Biochemist: Which surface does the nanobody cover on our target, a phosphopantetheine binding protein from Streptomycetaceae?

The target is: MIFELSQRILEDVRAAWGDVFGAAPADPERDFFDCGGNSLLAIRLQQAVLVRTGAALSIAELLRHRTVAAQAAHIADAATAGPGPDPAPAPNTDPGPDSAPPVEL

The starting nanobody is: QVQLVESGGGLVQAGGSLRLSCAASGFNVSPLGMGWYRQAPGKQRELVAAIYGGGSTYYADFVEGRFTISRGNAKNTVYLQMNSLSVEDTAVYYCATGGLYSPDEDKNYWGQGTQVTVSS

Co-folded model of the target and the binder:
């Protein structure tokens, strides 16, 4: 069960990178900047990760965990840790996130 | 192990209110998105409301301000307060995580569902 949740998170993060870069990298250890990432794409990735996983990562967290695998592990660790979460980072998301993941339809 | 258990459904008169609960175990709800979905007989599941790890929320257009999603992190539980219910809200309500806008029976963690029936 916990393995399956971690695998689901990995798949969702991989899909989020696909949303941003047009195709998910084949290697989950490939660095965001090696994929052609920049500061604008980091903002897009933040939103894509939010939509697909629900995790609200700061830009700093995304750039600290710069691969599909590292981001997924970070989210999974937070989801499986025992302690309750700190107050979430400030809501810089609008109350209505983009409702459709257009790539999937 | 990951489990989601919905509760709080039942029979209610039109105009009435219900509060649904989704208790999670095996993971923390707060860093992940959680969503409430509903499925009426013969229809596809549709997203009703979502709450994201940062606390921002989403509501489907048909909610029209009648429902409120919230999260009780200390109880590891997500709630859906449903007010001004109408017969069109009759469905089985499910909570889920993973793939919030594109539910996938094989990939999402789903609860067992709780029946909401609104009579006129």
């Amino acid at each position: 069960m916990i393995f399956e949740l971690s695998q689901r998170i990995l798949e969702d993060v991989r899909a989020a990178w696909g949303d941003v870069f047009g195709a998910a990298p084949a290697d989950p250890e490939r660095d965001f900047f090696d994929c052609g990432g920049n500061s604008l794409l980091a903002i897009r990735l933040q939103q894509a990760v939010l939509v697909r996983t629900g995790a609200a990562l700061s830009i700093a967290e995304l750039l600290r965990h710069r691969t599909v695998a590292a981001q997924a592990a970070h989210i999974a660790d937070a989801a499986t840790a025992g302690p309750g979460p700190d107050p979430a980072p400030a809501p810089n998301t609008d109350p209505g996130p983009d409702s459709a993941p257009p790539v999937e339809l | 192990q990951v489990q989601l258990v919905e509760s709080g459904g039942g029979l209610v008169q039109a105009g009435g209110s219900l509060r649904l609960s989704c208790a999670a175990s095996g993971f923390n709800v707060s860093p992940l998105g959680m969503g409430w979905y509903r499925q009426a007989p013969g229809k596809q599941r549709e997203l009703v409301a979502a709450i994201y790890g940062g606390g921002s929320t989403y509501y489907a257009d048909f909610v029209e301000g009648r429902f409120t999603i919230s999260r009780g992190n200390a109880k590891n539980t997500v709630y859906l307060q449903m007010n001004s219910l109408s017969v069109e809200d009759t469905a089985v309500y499910y909570c889920a995580t993973g793939g919030l806008y594109s539910p996938d029976e094989d990939k999402n963690y789903w609860g067992q569902g709780t029946q909401v029936t609104v009579s006129s």

Structural biologist: It covers three helical patches of the target, around L5 and R8, L50 to R52, and A78 and A79, plus adjoining loops and part of the proline-rich tail. Structures and outcomes alike are computed, not measured, with each effect drawn from comparing predicted interfaces. Numbering runs sequentially along each chain, without an antibody scheme.

Biochemist: What does G26F do in the binder's CDR1?

Structural biologist: It ranks lower than the start. The glycine has no steady target contact, and the mutant cannot be placed reliably, so contacts don't explain the drop.

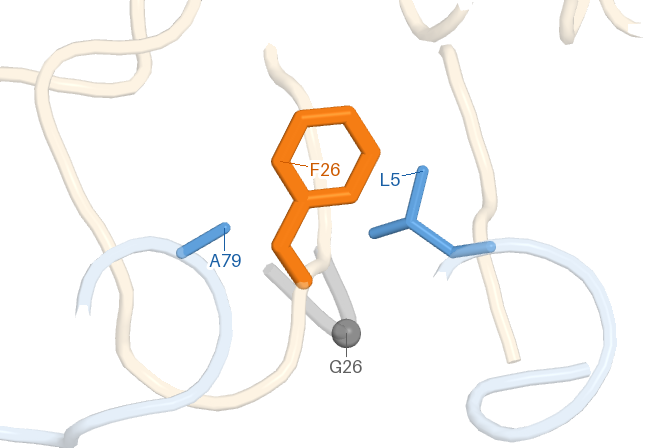
G26F laid onto the earlier pose, with the old residue gray, the new one orange and target L5 and A79 blue. Throughout, dashed lines are the polar contacts of just the one model drawn; the text goes by what most predictions agree on, which may be fewer bonds.

Biochemist: And L100R, in CDR3?

Structural biologist: That mutant is predicted to bind more weakly than the start. The leucine only grazes target V51 and R52. The arginine's position is uncertain, but a positive charge near target R52 may be unwelcome.

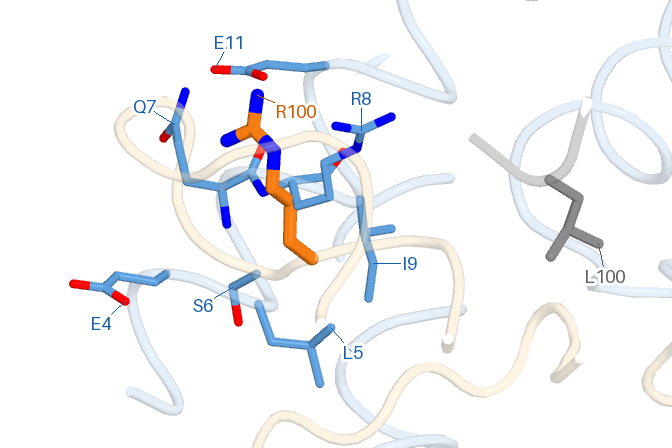
L100R on the earlier pose, with target E4, R8 and E11.

Biochemist: How does N28S+G33A fare in CDR1?

Structural biologist: It underperforms the start in silico. Binder N28 rests against target A79, shares a backbone hydrogen bond with it and also bonds to the backbone of target A81. Binder G33 skims target T53 to A55. The new contacts are unresolved, and this pair alone cannot apportion the loss.

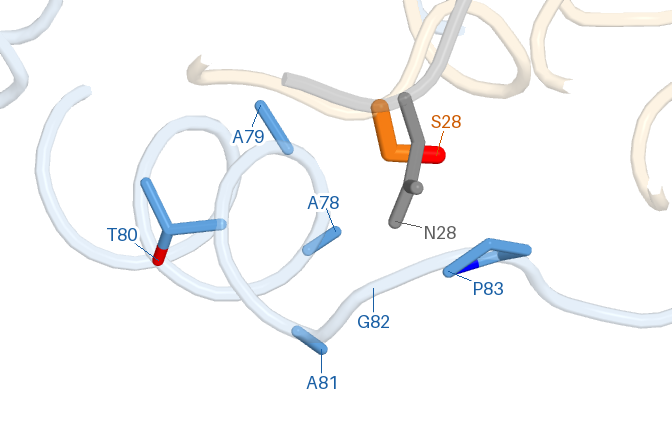
N28S with target A78 to P83.

Biochemist: What about Y52W in CDR2?

Structural biologist: It ranks below the start. The tyrosine lies against target L50 and P97. The larger indole might fit poorly there, though no dependable pose shows it.

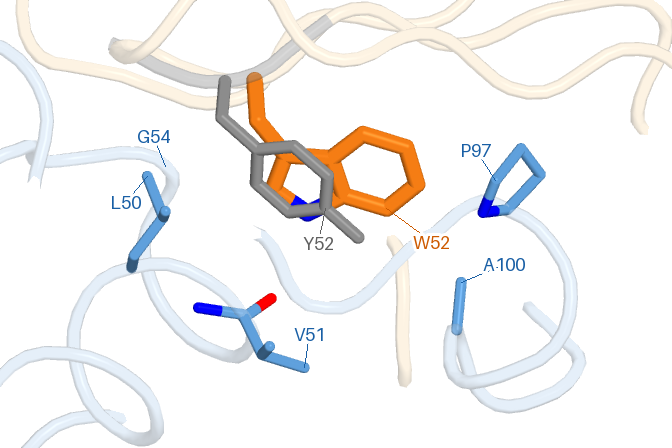
Y52W with target L50, V51 and P97.

Biochemist: Back in CDR1, what does N28M give?

Structural biologist: Weaker predicted binding than the start. Its placement is unclear, but methionine lacks the amide that probably bonds to the backbone of target A81.

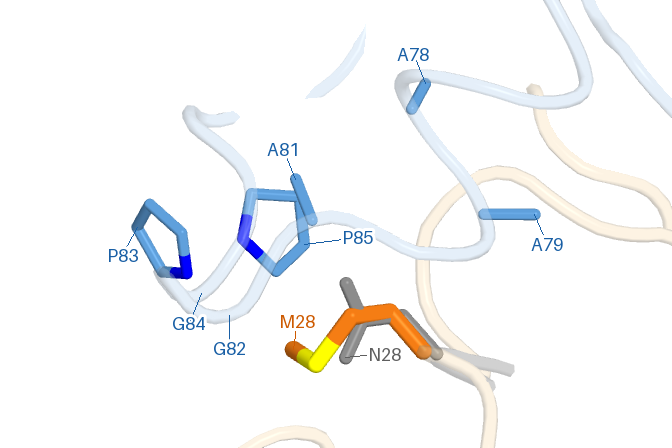
N28M on the earlier pose, with target A79, A81 and G82.

Biochemist: And N28D+Y58T, across CDR1 and CDR2?

Structural biologist: The pair ranks lower than the start, with no reliable pose. Aspartate keeps asparagine's shape, but its side chain cannot donate a hydrogen bond, while threonine removes the ring that meets target P97. Either could matter.

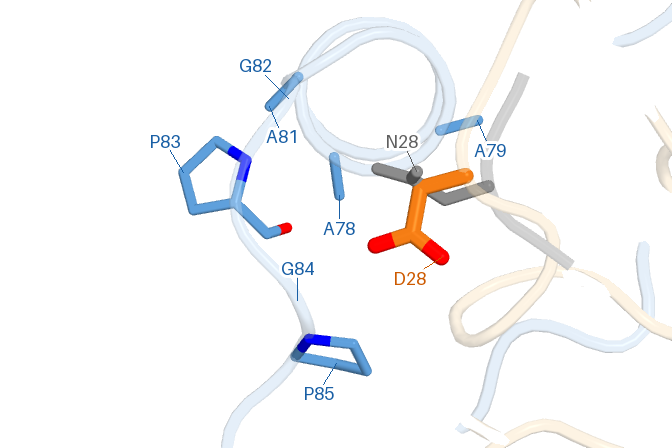
N28D on the earlier pose, with target A79, A81 and G82.

Biochemist: What happens with K107E in CDR3?

Structural biologist: It underperforms the start in silico. The lysine sits against target R8, so a glutamate might seem a natural partner. Yet no trustworthy pose supports that pairing, and the contacts leave the result unexplained.

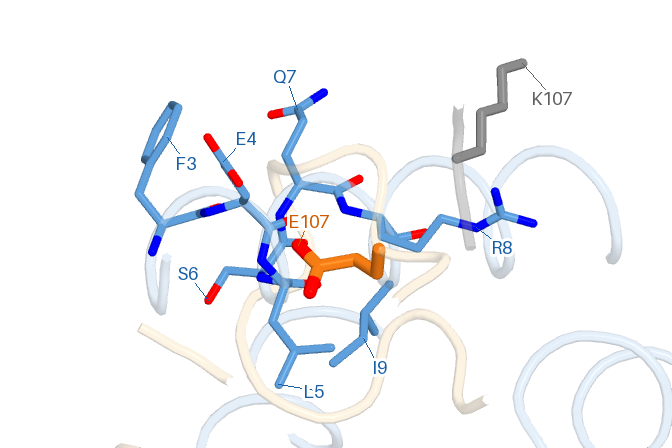
K107E on the earlier pose, with target E4, L5 and R8.

Biochemist: How about S30M+Y58Q, in CDR1 and CDR2?

Structural biologist: Binding is predicted to be weaker than for the start. Binder S30 has no consistent partner, whereas binder Y58 leans on target P97. Both mutants lacking that ring fall back, which suggests it helps, but each has a second substitution and an uncertain pose.

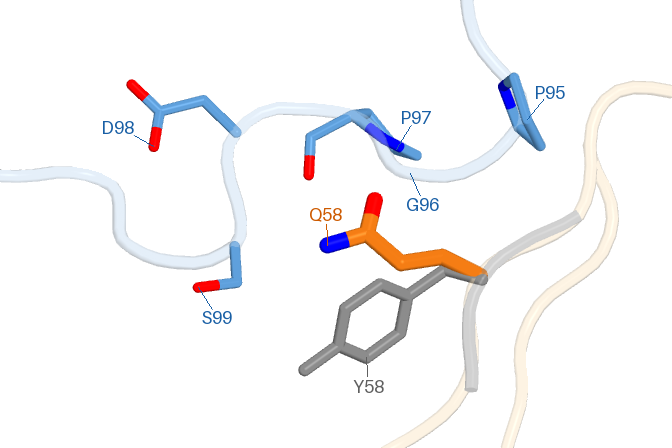
Y58Q on the earlier pose, with target P95 to S99.

Biochemist: What does T57F do in CDR2?

Structural biologist: It ranks about level with the start, which remains the best design so far. The threonine only brushes target G96 and P97, and the phenylalanine cannot be located confidently. The position may be peripheral.

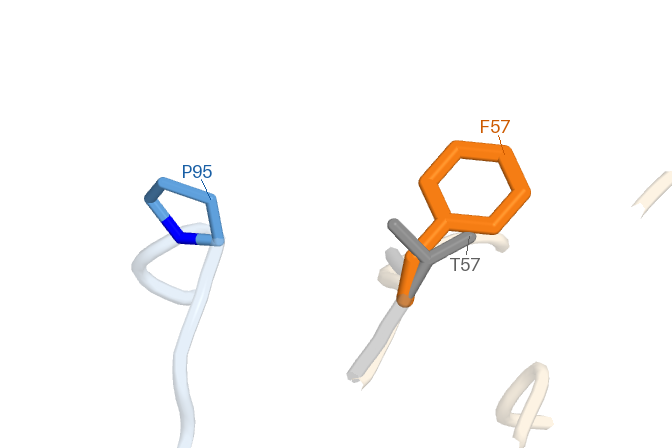
T57F on the earlier pose, with target P95.

Biochemist: And N28S by itself?

Structural biologist: It ranks lower than the start, so this substitution is costly even without G33A. Serine may be too short to reach the backbone of target A81 as asparagine does, although its own contacts are undetermined.

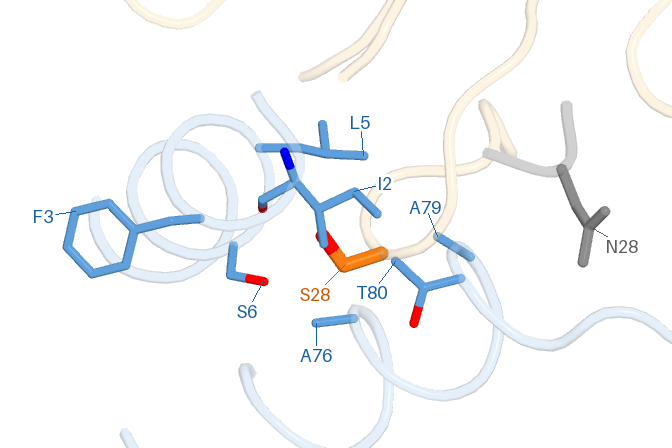
N28S on the earlier pose, with target L5, A79 and T80.

Biochemist: What comes of G54I in CDR2?

Structural biologist: That mutant underperforms the start in silico. Binder G54 lightly touches target A56 and A88. A branched hydrophobic residue may suit this turn poorly, but there is no firm pose to confirm it.

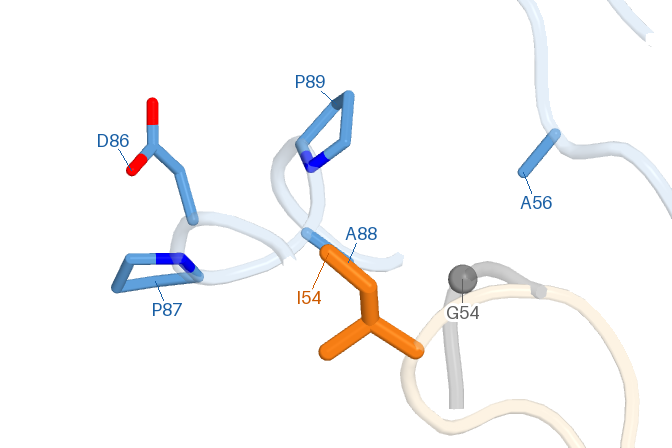
G54I on the earlier pose, with target A56 and A88.

Biochemist: How does P31V+G33A do in CDR1?

Structural biologist: It outperforms the start in silico and becomes the best design so far. Binder V31 keeps the proline's packing against target A78 and A79 and adds a backbone hydrogen bond with target A55. Binder A33 forms another with target T53, which the glycine only skimmed.

The binder also shifts. Its Y52 meets target V51, its K107 leaves target R8 for a salt bridge with target E11, and its G99 loses a backbone bond with target R52. Replacing the rigid proline and flexible glycine may help the loop pair with the target's backbone, but neither substitution can be credited alone.

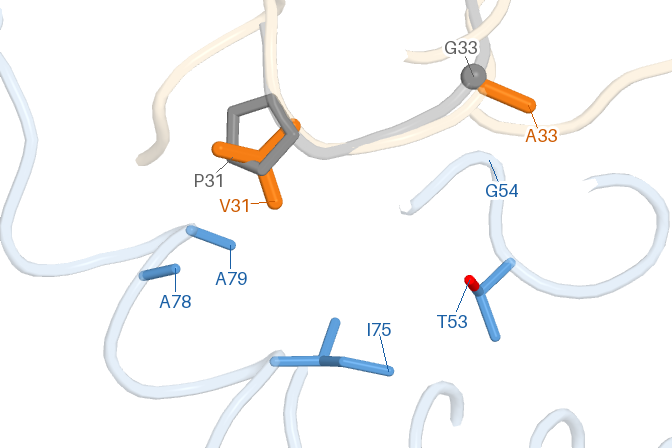
P31V+G33A with the old binder laid onto the new pose, showing target T53, A78 and A79.

Biochemist: With that pair carried forward, what does Y59R do in CDR2?

Structural biologist: It ranks higher still and is kept. Neither tyrosine nor arginine holds a steady contact with the target here. The pose moves, but direct contacts don't account for the gain.

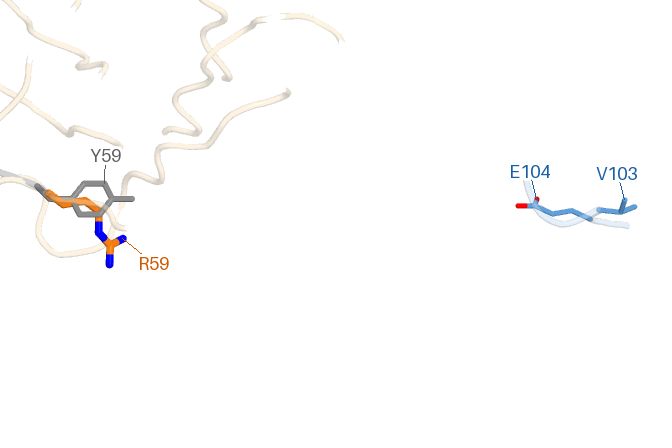
Y59R with target V103 and E104.

Biochemist: On that background, what about N28T in CDR1?

Structural biologist: It is predicted to bind far more weakly than the best design so far. The asparagine still packs and pairs backbones with target A79, and now bonds to the backbone of target G82. The threonine mutant has no settled pose. Together with serine, methionine and aspartate, it suggests that this site favors the reach and hydrogen bonding of asparagine's amide.

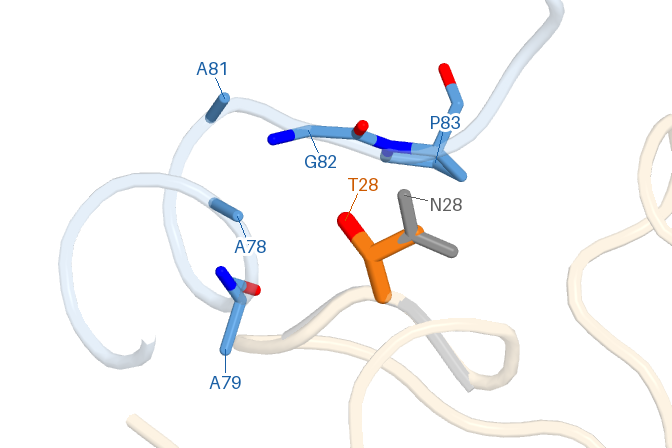
N28T on the earlier pose, with target A79, A81 and G82.

Biochemist: And V31H, in the same loop?

Structural biologist: It ranks far lower than the best design so far. The valine fits against target A78 and A79 and bonds through its backbone to target A55. Histidine cannot be placed with confidence, but its larger polar ring may not suit a patch that accepts compact proline or valine.

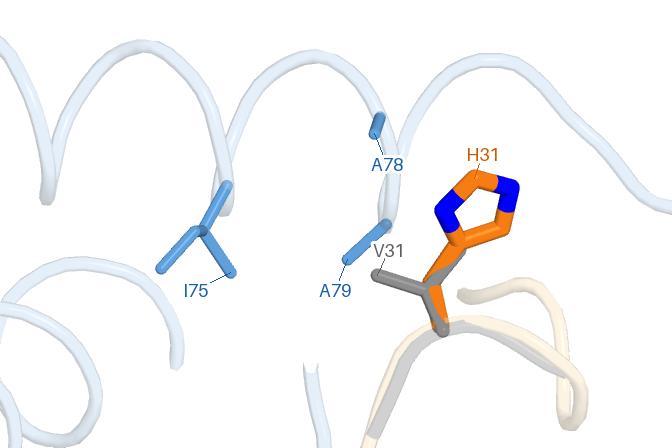
V31H on the earlier pose, with target I75, A78 and A79.

Biochemist: What does G26A+S102F give, in CDR1 and CDR3?

Structural biologist: It underperforms the best design so far in silico. Binder G26 grazes target T80 and binder S102 hydrogen-bonds to target R8, while neither replacement keeps a steady contact. The pose shifts, and binder K107 loses its packing against target E11. Losing the serine hydroxyl is a plausible cause, but the glycine may matter too, since G26F also ranks lower.

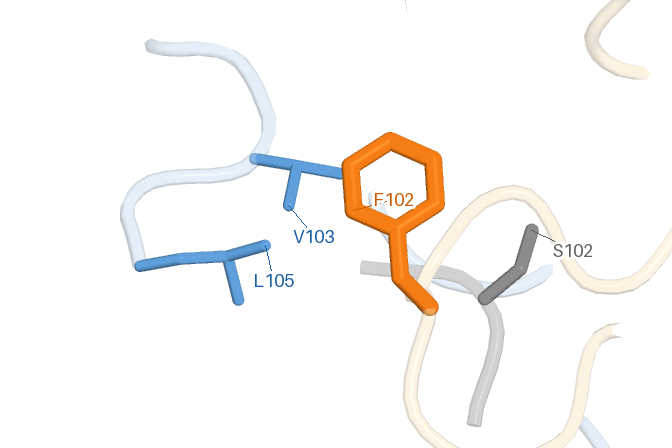
S102F with the old binder laid onto the new pose, showing target V103 and L105.

Biochemist: How does G54N fare in CDR2?

Structural biologist: It is predicted to bind more tightly and takes over as the best design so far. Where the glycine just reaches target A56, the asparagine lies against target L50. As the pose adjusts, binder T97 gains a hydrogen bond to target R8, and binder Y52 loses its packing with target G54. Asparagine adopts glycine-like turn geometry more readily than isoleucine does, which may explain their opposite outcomes.

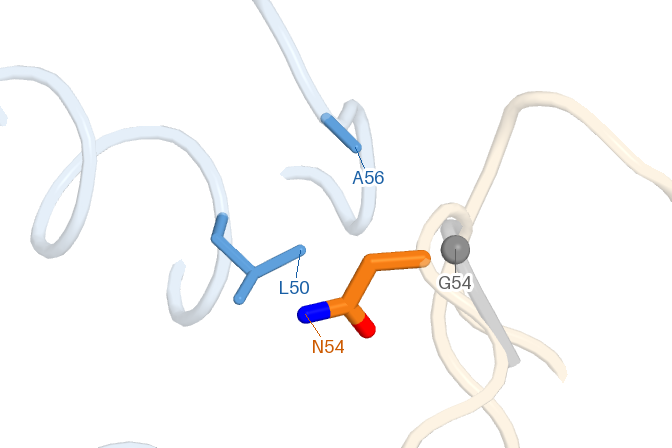
G54N with the old binder laid onto the new pose, showing target L50 and A56.

Biochemist: With G54N included, what does nearby Y52R do?

Structural biologist: It ranks far below the best design so far. The tyrosine contacts target L50 and P102, whereas the arginine contacts target L50 and G54. The binder moves, losing the hydrogen bond from its T97 to target R8, along with the contacts of its Q1 and Y109 with target M1. A flexible, charged chain seems a poor replacement for the ring, and Y52W suggests that being aromatic is not enough either.

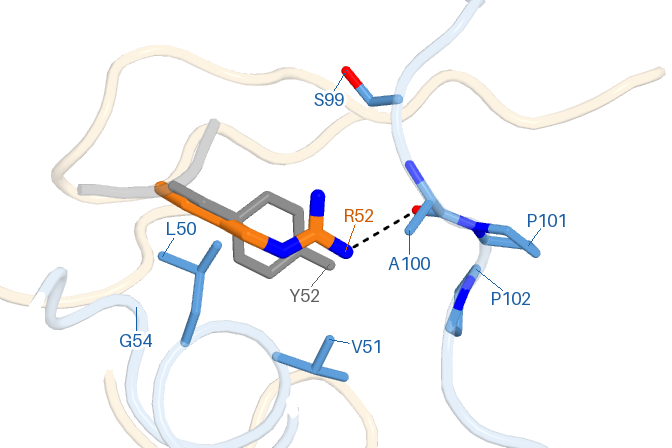
Y52R with target L50, G54 and P102.

Biochemist: Which design is best overall?

Structural biologist: The one carrying P31V+G33A+G54N+Y59R. It ranks far higher than the start, and its predicted interface is moderately confident.

Its sequence is: QVQLVESGGGLVQAGGSLRLSCAASGFNVSVLAMGWYRQAPGKQRELVAAIYGNGSTYRADFVEGRFTISRGNAKNTVYLQMNSLSVEDTAVYYCATGGLYSPDEDKNYWGQGTQVTVSS

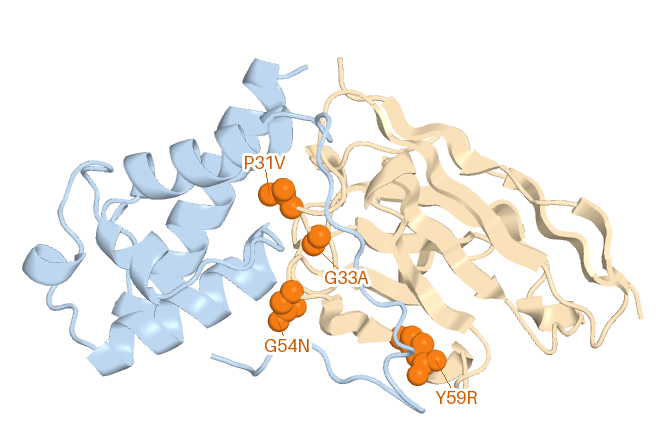
The whole final complex, with the target pale blue, the binder pale orange and side chains that differ from the start as orange spheres.

Biochemist: So what does this target want from a binder?

Structural biologist: The predictions favor backbone pairing with compact hydrophobic packing beside it. Binder A33, G53 and V31 bond to the backbone of target T53, G54 and A55, respectively. Binder V31 also covers target A78 and A79, and binder L32 meets target L5, I9 and A79. Asparagine is preferred at binder position 28, beside target A79, while tyrosine at 52 and asparagine at 54 both rest on target L50. Arginine at binder position 59 is favored without an evident contact.

Along the target's first helix, the modelled partners are largely polar: binder T97 and N108 hydrogen-bond to target R8, binder K107 pairs with target E11, and binder Y109 covers target L5. Of those binder positions, only 107 is probed by a substitution.

In the binder, the predictions argue most strongly against N28T, V31H and Y52R. They also disfavor the other replacements tried at 28 and 52, phenylalanine at 26, isoleucine at 54, arginine at 100 and glutamate at 107.